# Nanobody design against a Streptomyces capillispiralis Ig-like domain-containing protein

Target, an Ig-like domain-containing protein from Streptomyces capillispiralis: MRGVSASGVRAAVLARGTAWGSEVTLELSGVRGPLECTLTAVTSGGAREALLKWKVPAQGWGVPGSSKERLVTMTGTSVTPEDITGYIIATTAGKTLLTLDRADSPG

Starting nanobody, numbered sequentially along the chain: QVQLQESGGGLVQAGGSLRLSCAASGGTSSLKYMGWFRQAPGKEREFVAASLRYIDRTYYADSVRGRFTISRDNAKNTVYLEMNSLKPEDTAVYYCAAGRSNIVEFDDPSDWDFWGQGTQVTVSS

The two are predicted to dock like this:
Amino acid sequence: MRGVSASGVRAAVLARGTAWGSEVTLELSGVRGPLECTLTAVTSGGAREALLKWKVPAQGWGVPGSSKERLVTMTGTSVTPEDITGYIIATTAGKTLLTLDRADSPG
Amino acid sequence: QVQLQESGGGLVQAGGSLRLSCAASGGTSSLKYMGWFRQAPGKEREFVAASLRYIDRTYYADSVRGRFTISRDNAKNTVYLEMNSLKPEDTAVYYCAAGRSNIVEFDDPSDWDFWGQGTQVTVSS
Repeated sequence: MRGVSASGVRAAVLARGTAWGSEVTLELSGVRGPLECTLTAVTSGGAREALLKWKVPAQGWGVPGSSKERLVTMTGTSVTPEDITGYIIATTAGKTLLTLDRADSPG
Repeated sequence: QVQLQESGGGLVQAGGSLRLSCAASGGTSSLKYMGWFRQAPGKEREFVAASLRYIDRTYYADSVRGRFTISRDNAKNTVYLEMNSLKPEDTAVYYCAAGRSNIVEFDDPSDWDFWGQGTQVTVSS
């Protein structure tokens, strides 16, 4: 699943099936800090699974004035790839930065 | 305890090609990514390419995109760097690197946990 927000936040999220659920890889750019972000999976039943939390440095990733191109994260969940219908990237203050939906991103 | 063994460096004329190999041994089940850095004389070590171990994703520095290809053989715990259209500016010691972090900036050497000894690549004009 891939997306770009109107403000230029870019993300790609890939889920690989495992015996215990999924390994989830996030590629993130176009975000400036300082702030703290979360990645949340949305399941087919509408439930939300918190996957990962991280800090964004003041210089950010993939933005003017930053020497850093992107962040890559790898995490696990018991949710299978077929049951993940989308992802939410948000700040811990509650602002949604980007929403990814399987229907909007087939690949 | 993870060890990285590099091979394939050498001298080549501009426009030529080389293939570097890096085999990982010891405790390799914890590795999540492998890749290559290079360091020219008087310069800082710079990122070249990275491959994720379990997902078919690769990443390149802008200076090598389109000319270099990283690939992997998970059965051998080995990564390769195919270097084509080589330029004198590509002359450097090339280091294999590997990491096990769940959160990584590939262009930051401090996010890589294991390093090879380096292999010299020299591109003559």

All structures and binding outcomes here are computed predictions, not measurements.

## Step 1. Aspartate 108 to leucine

The starting design is the first reference. Its Asp108, in CDR3, forms a salt bridge with target Lys68. Predicted affinity with leucine here is compromised, so the reference stays. Leu108 only grazes Lys68, and the loss of the charge pair is the likely cost.

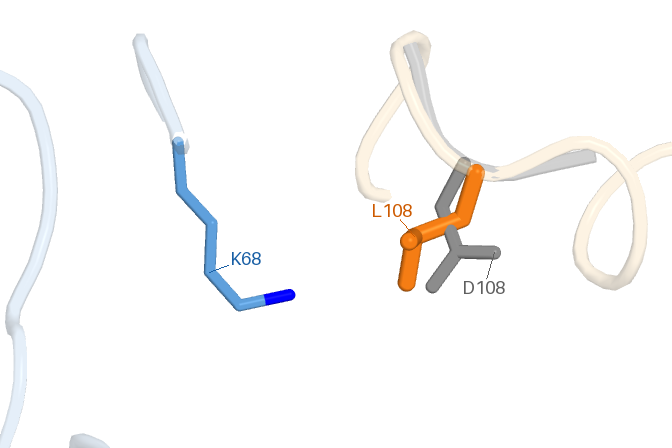
Aspartate 108 to leucine beside target Lys68, with the old side chain gray, the new one orange and target residues blue. Each close-up shows one of several predicted models, with close polar atoms joined by dashes; a bond that most other predictions lack is treated as absent in the text.

## Step 2. Tyrosine 59 to lysine

Tyr59, in CDR2, hydrogen bonds to target Glu27 and packs against Glu27, Arg70 and Val72. The binding outlook for lysine is likely very negative, and the mutation is dropped. No reliable pose emerges. Lysine could in principle pair with Glu27, but it probably cannot replace the ring's broad packing, and it brings positive charge near Arg70.

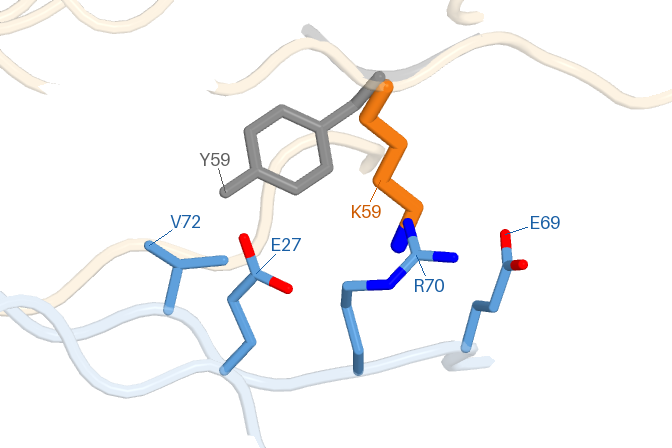
Tyrosine 59 to lysine, overlaid on the reference pose, with target Glu27, Glu69, Arg70 and Val72.

## Step 3. Leucine 52 to threonine

Leu52, in CDR2, only brushes target Thr25 and Met74. Threonine is likely to be highly detrimental to binding relative to the reference, which stands. The variant cannot be placed with confidence. Such faint contacts do not explain so large a loss; leucine may help hold the binder's own loops in shape.

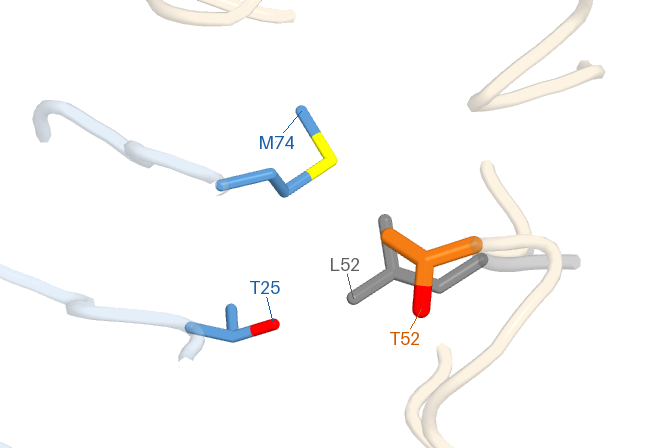
Leucine 52 to threonine near target Thr25 and Met74.

## Step 4. Isoleucine 103 to glycine

Ile103, in CDR3, rests on Leu71 and Thr73 of a target strand. With glycine, predicted binding goes down sharply, and isoleucine stays. The model finds no dependable pose. Removing the side chain presumably both uncovers this patch and loosens the stretch of CDR3 that pairs with the strand.

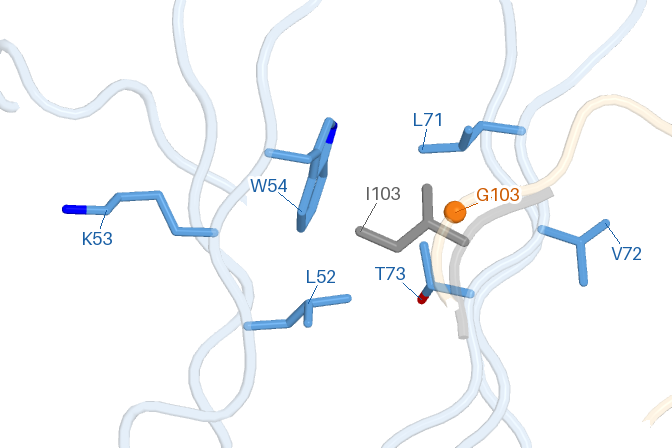
Isoleucine 103 to glycine, overlaid on the reference pose, with target Trp54, Leu71, Val72 and Thr73.

## Step 5. Isoleucine 55 to threonine

Ile55, in CDR2, lies against target Leu14 and Arg16. Predicted affinity with threonine is severely compromised, leaving the reference unchanged. The placement of the variant is uncertain. Threonine keeps the branched shape but is smaller and polar, probably a poor match for Leu14 and the hydrocarbon stem of Arg16.

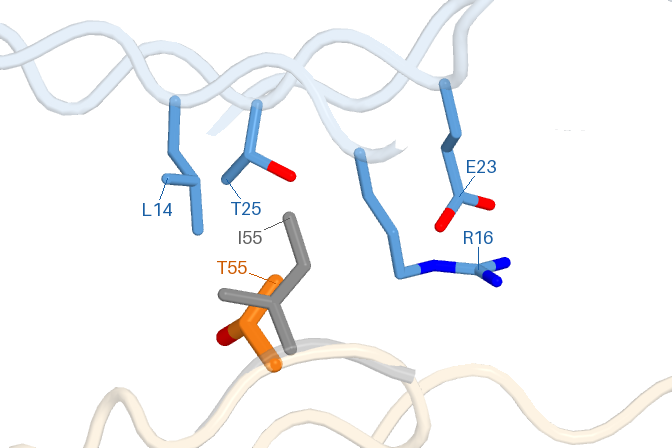
Isoleucine 55 to threonine with target Leu14, Arg16, Glu23 and Thr25.

## Step 6. Asparagine 102 to aspartate

Asn102, in CDR3, shares a backbone-to-backbone hydrogen bond with target Met74. The binding outlook for aspartate is likely negative, so it is not kept.

The pose shifts, and the Asp102 backbone pairs with target Val72 instead. Binder Lys32 gains packing and a hydrogen bond to Val72, and binder Leu52 meets target Glu27. Meanwhile binder Tyr33 loses Met74, and Ile55 loses target Leu14 and Arg16. The new charge seems to disfavor the original strand alignment, though the contacts do not show why.

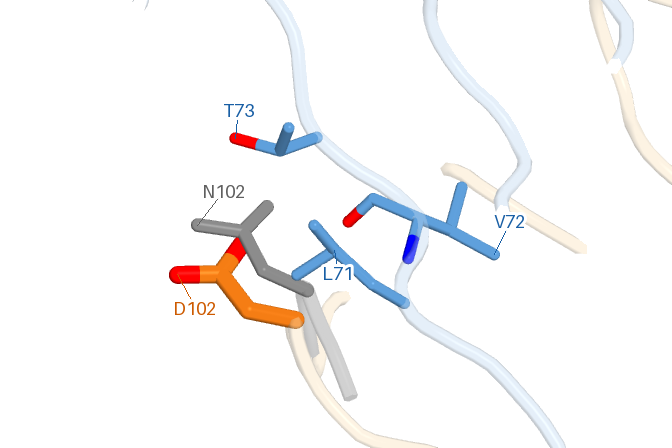
Asparagine 102 to aspartate, with the earlier binder overlaid on the new pose, beside target Leu71, Val72 and Thr73.

## Step 7. Isoleucine 103 to valine

Binder Ile103 covers both Leu71 and Thr73 on the target. Valine is likely detrimental to binding compared with the reference, and is set aside. Val103 keeps Thr73 but no longer reaches Leu71, and binder Tyr33 loses target Met74. Together with the larger loss for glycine, this suggests that side-chain length matters here.

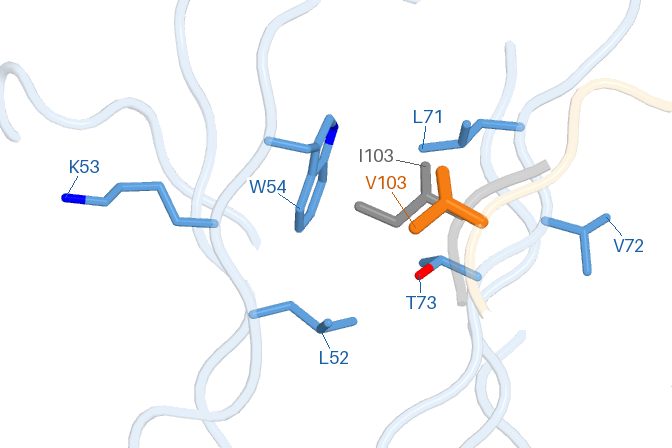
Isoleucine 103 to valine with target Trp54, Leu71, Val72 and Thr73.

## Step 8. Tyrosine 54 to serine, isoleucine 103 to glutamine and glutamate 105 to leucine

In CDR2, Tyr54 packs against target Arg16 and hydrogen bonds to it through the backbone. In CDR3, Ile103 touches target Leu71 and Thr73, while Glu105 packs against target Trp61 and Lys68, with a hydrogen bond to the first and a salt bridge to the second. With all three mutations, predicted binding goes up, and this design becomes the reference.

Ser54 hydrogen bonds to target Glu23, Gln103 packs on Thr73, and Leu105 nestles against Trp61, Lys68 and Leu71. Binder Ile55 gains target Thr25, Asn102 adds a backbone hydrogen bond to Thr73, and Asp107 meets Lys68, while Tyr33 loses Met74. Leu105 may suit this largely nonpolar patch and take over Leu71 from position 103, but no single mutation can be credited.

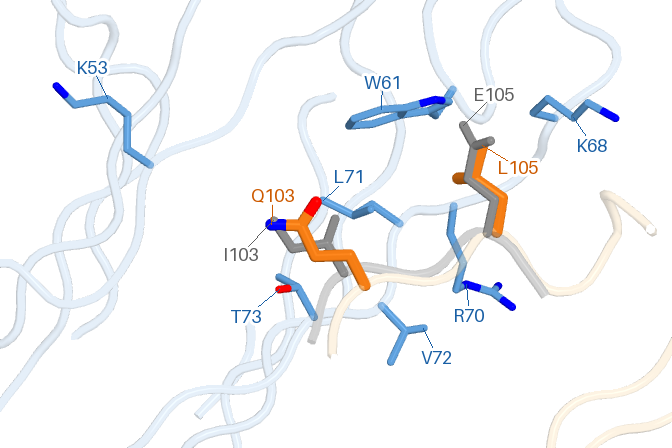
Glutamate 105 to leucine and isoleucine 103 to glutamine with target Trp61, Lys68, Leu71 and Thr73.

## Step 9. Valine 104 to phenylalanine

Val104, in CDR3, pairs its backbone with that of target Val72. Predicted affinity with phenylalanine is severely compromised, and the step 8 design remains the reference.

Phe104 keeps the backbone bond and packs against target Val72 and Met74. Target Arg70 gains contact with binder Phe106 and loses binder Tyr59. The extra ring may crowd Phe106 and Tyr59, which also sit on Val72.

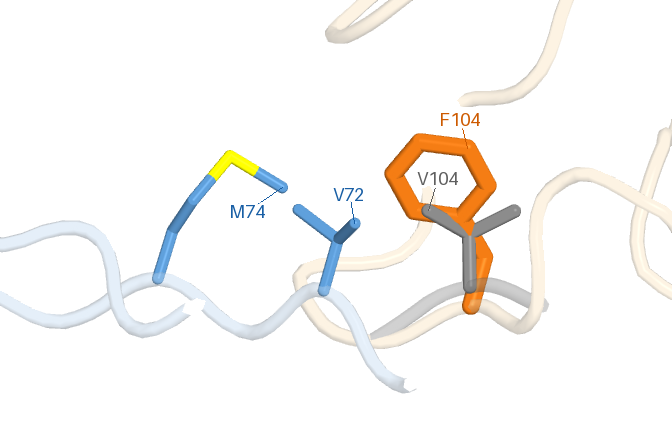
Valine 104 to phenylalanine with target Val72 and Met74.

## Step 10. Phenylalanine 106 to proline

Phe106, in CDR3, leans on target Val72. The binding outlook for proline is likely positive, and the mutation is carried into a new reference. Pro106 touches both Arg70 and Val72 on the target. Its compact ring probably fits closer to the surface, and its restricted backbone may steady the loop.

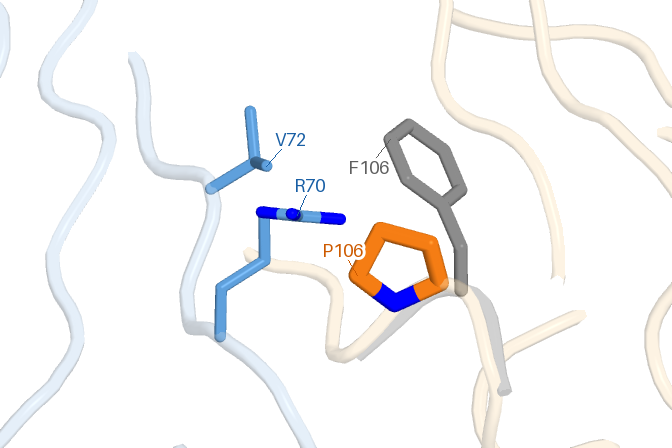
Phenylalanine 106 to proline with target Arg70 and Val72.

## Step 11. Aspartate 107 to asparagine

Asp107, in CDR3, packs against target Lys68 and hydrogen bonds to the backbone of Glu69. Asparagine is likely to be highly detrimental to binding relative to the reference, so aspartate stays. Asn107 gives up both contacts and bonds to the backbone of target Ser67. As the side chains are similar in size, the negative charge probably matters, favoring a position near Lys68 and a stronger backbone hydrogen bond.

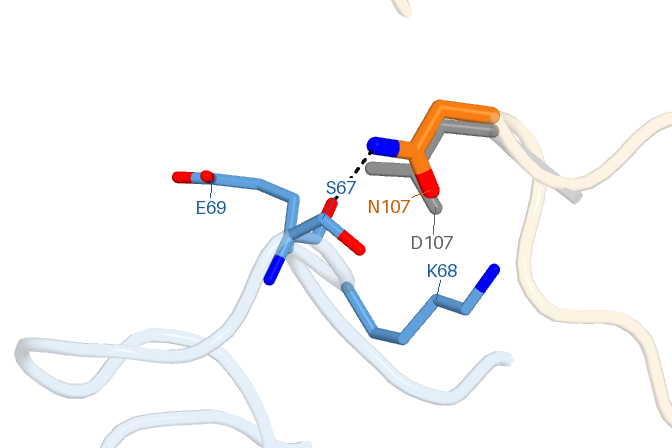
Aspartate 107 to asparagine with target Ser67, Lys68 and Glu69.

## Step 12. Serine 54 to valine

Binder Ser54 hydrogen bonds to target Glu23. With valine, predicted binding goes down, and the reference holds. Val54 still touches Glu23 but has no hydroxyl to offer, which likely leaves the carboxylate against a nonpolar group with nothing to replace the bond.

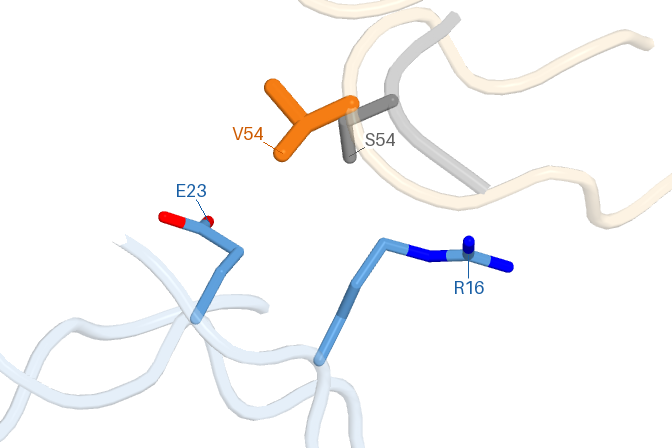
Serine 54 to valine with target Arg16 and Glu23.

## Step 13. Isoleucine 55 to leucine, aspartate 107 to asparagine and aspartate 108 to asparagine

Binder Ile55 now packs against target Arg16 and Thr25. Both binder aspartates touch target Lys68, with Asp108 forming a salt bridge to it and Asp107 also bonding to the Glu69 backbone. Predicted affinity for the trio is severely compromised, and none of the mutations is kept.

No trustworthy pose is found. Asn107 alone caused a large predicted loss in step 11 and could account for this one, so the effects of Leu55 and Asn108 remain unknown.

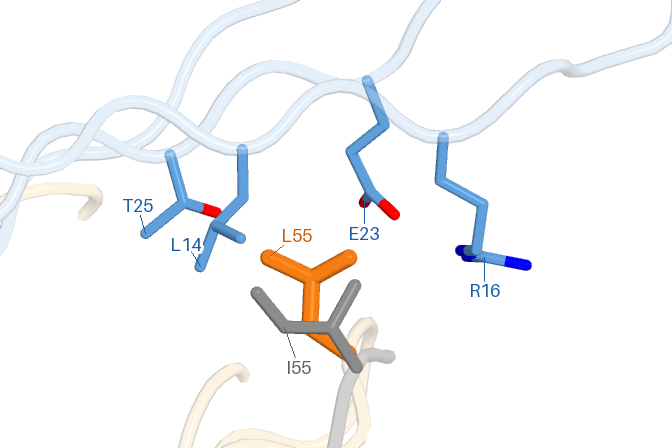
Isoleucine 55 to leucine with target Leu14, Arg16, Glu23 and Thr25.

## Step 14. Valine 104 to phenylalanine

Binder Val104 packs against target Val72 and pairs with its backbone, now with proline at position 106. The binding outlook for phenylalanine is likely positive, and this variant becomes the reference.

Phe104 makes the same contacts as valine, so these alone do not explain the gain. The only sequence difference from the step 9 variant is Pro106 in place of Phe106. Plausibly the area around Val72 has room for one of these two phenylalanines, but not both.

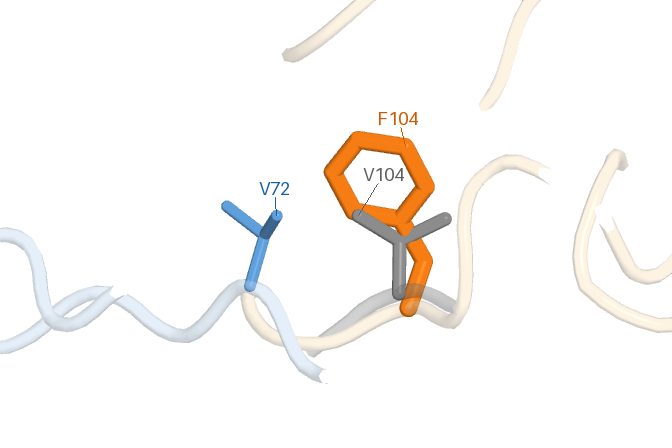
Valine 104 to phenylalanine against target Val72.

## Step 15. Leucine 52 to phenylalanine

Binder Leu52 now touches target Val72. Phenylalanine is likely to be highly detrimental to binding compared with the reference, and leucine is retained.

Phe52 still touches Val72, while binder Ile55 gains target Leu14 and Asn102 gains packing on Met74. These added contacts do not account for the loss. Since threonine also fared poorly, the position may need a nonpolar side chain of about leucine's size.

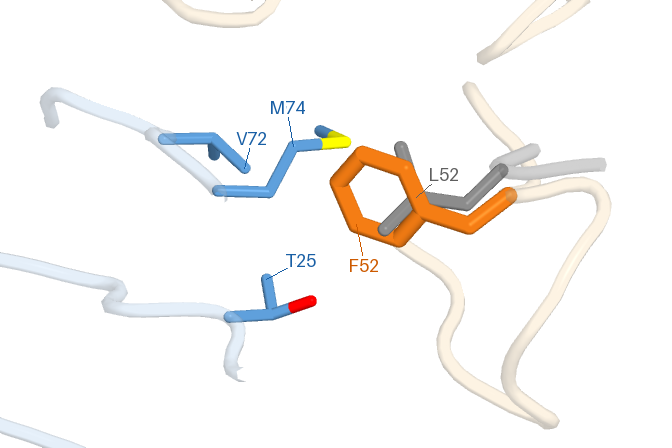
Leucine 52 to phenylalanine with target Thr25, Val72 and Met74.

## Step 16. Tyrosine 59 to lysine

Binder Tyr59 still hydrogen bonds to target Glu27 and lies across Glu27, Arg70 and Val72. With lysine, predicted binding goes down steeply, and the reference is unchanged. As in step 2, no convincing pose emerges, suggesting that the intervening mutations have not reduced the need for tyrosine's ring and hydroxyl.

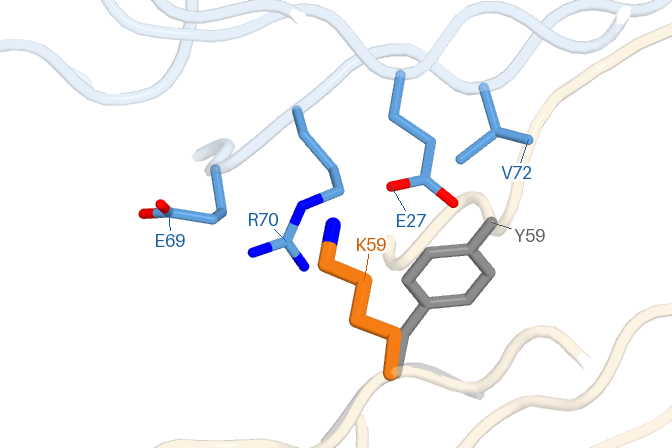
Tyrosine 59 to lysine, overlaid on the reference pose, with target Glu27, Glu69, Arg70 and Val72.

## The best design

The step 14 design is the best overall, with a confidently modelled interface and far better predicted binding than the start. It carries Ser54, Gln103, Phe104, Leu105 and Pro106.

Final sequence: QVQLQESGGGLVQAGGSLRLSCAASGGTSSLKYMGWFRQAPGKEREFVAASLRSIDRTYYADSVRGRFTISRDNAKNTVYLEMNSLKPEDTAVYYCAAGRSNQFLPDDPSDWDFWGQGTQVTVSS

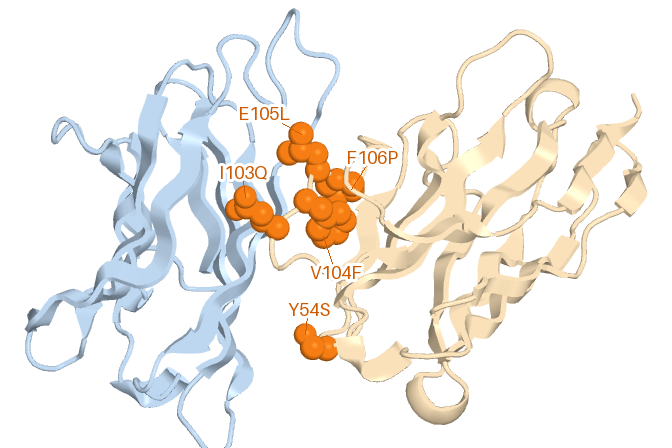
The whole final complex, with the target pale blue, the binder pale orange and side chains that differ from the start as orange spheres.

## What the target wants from a binder

The predictions favor a CDR3 that runs along the target's Leu71 to Met74 strand, with backbone bonds from binder positions 102 and 104. They prefer asparagine to aspartate at 102 and a side chain longer than valine at 103. Phenylalanine is favored at 104 when compact proline occupies 106. Leu105 covers target Trp61, Lys68 and Leu71, though it was never tested alone. Near target Lys68, aspartate is favored at 108 and especially at 107.

In CDR2, the predictions favor Tyr59 across target Glu27, Arg70 and Val72, nonpolar Ile55 against Arg16 and Thr25, a small hydrogen bond donor at 54 for Glu23, and medium-sized Leu52. Binder Arg57 also forms a salt bridge with Glu27, but was never varied.

The changes they disfavor are neutralizing the acids beside target Lys68, trimming binder positions 55 or 103, putting lysine at 59, making 52 much smaller or larger, and placing phenylalanines at both 104 and 106.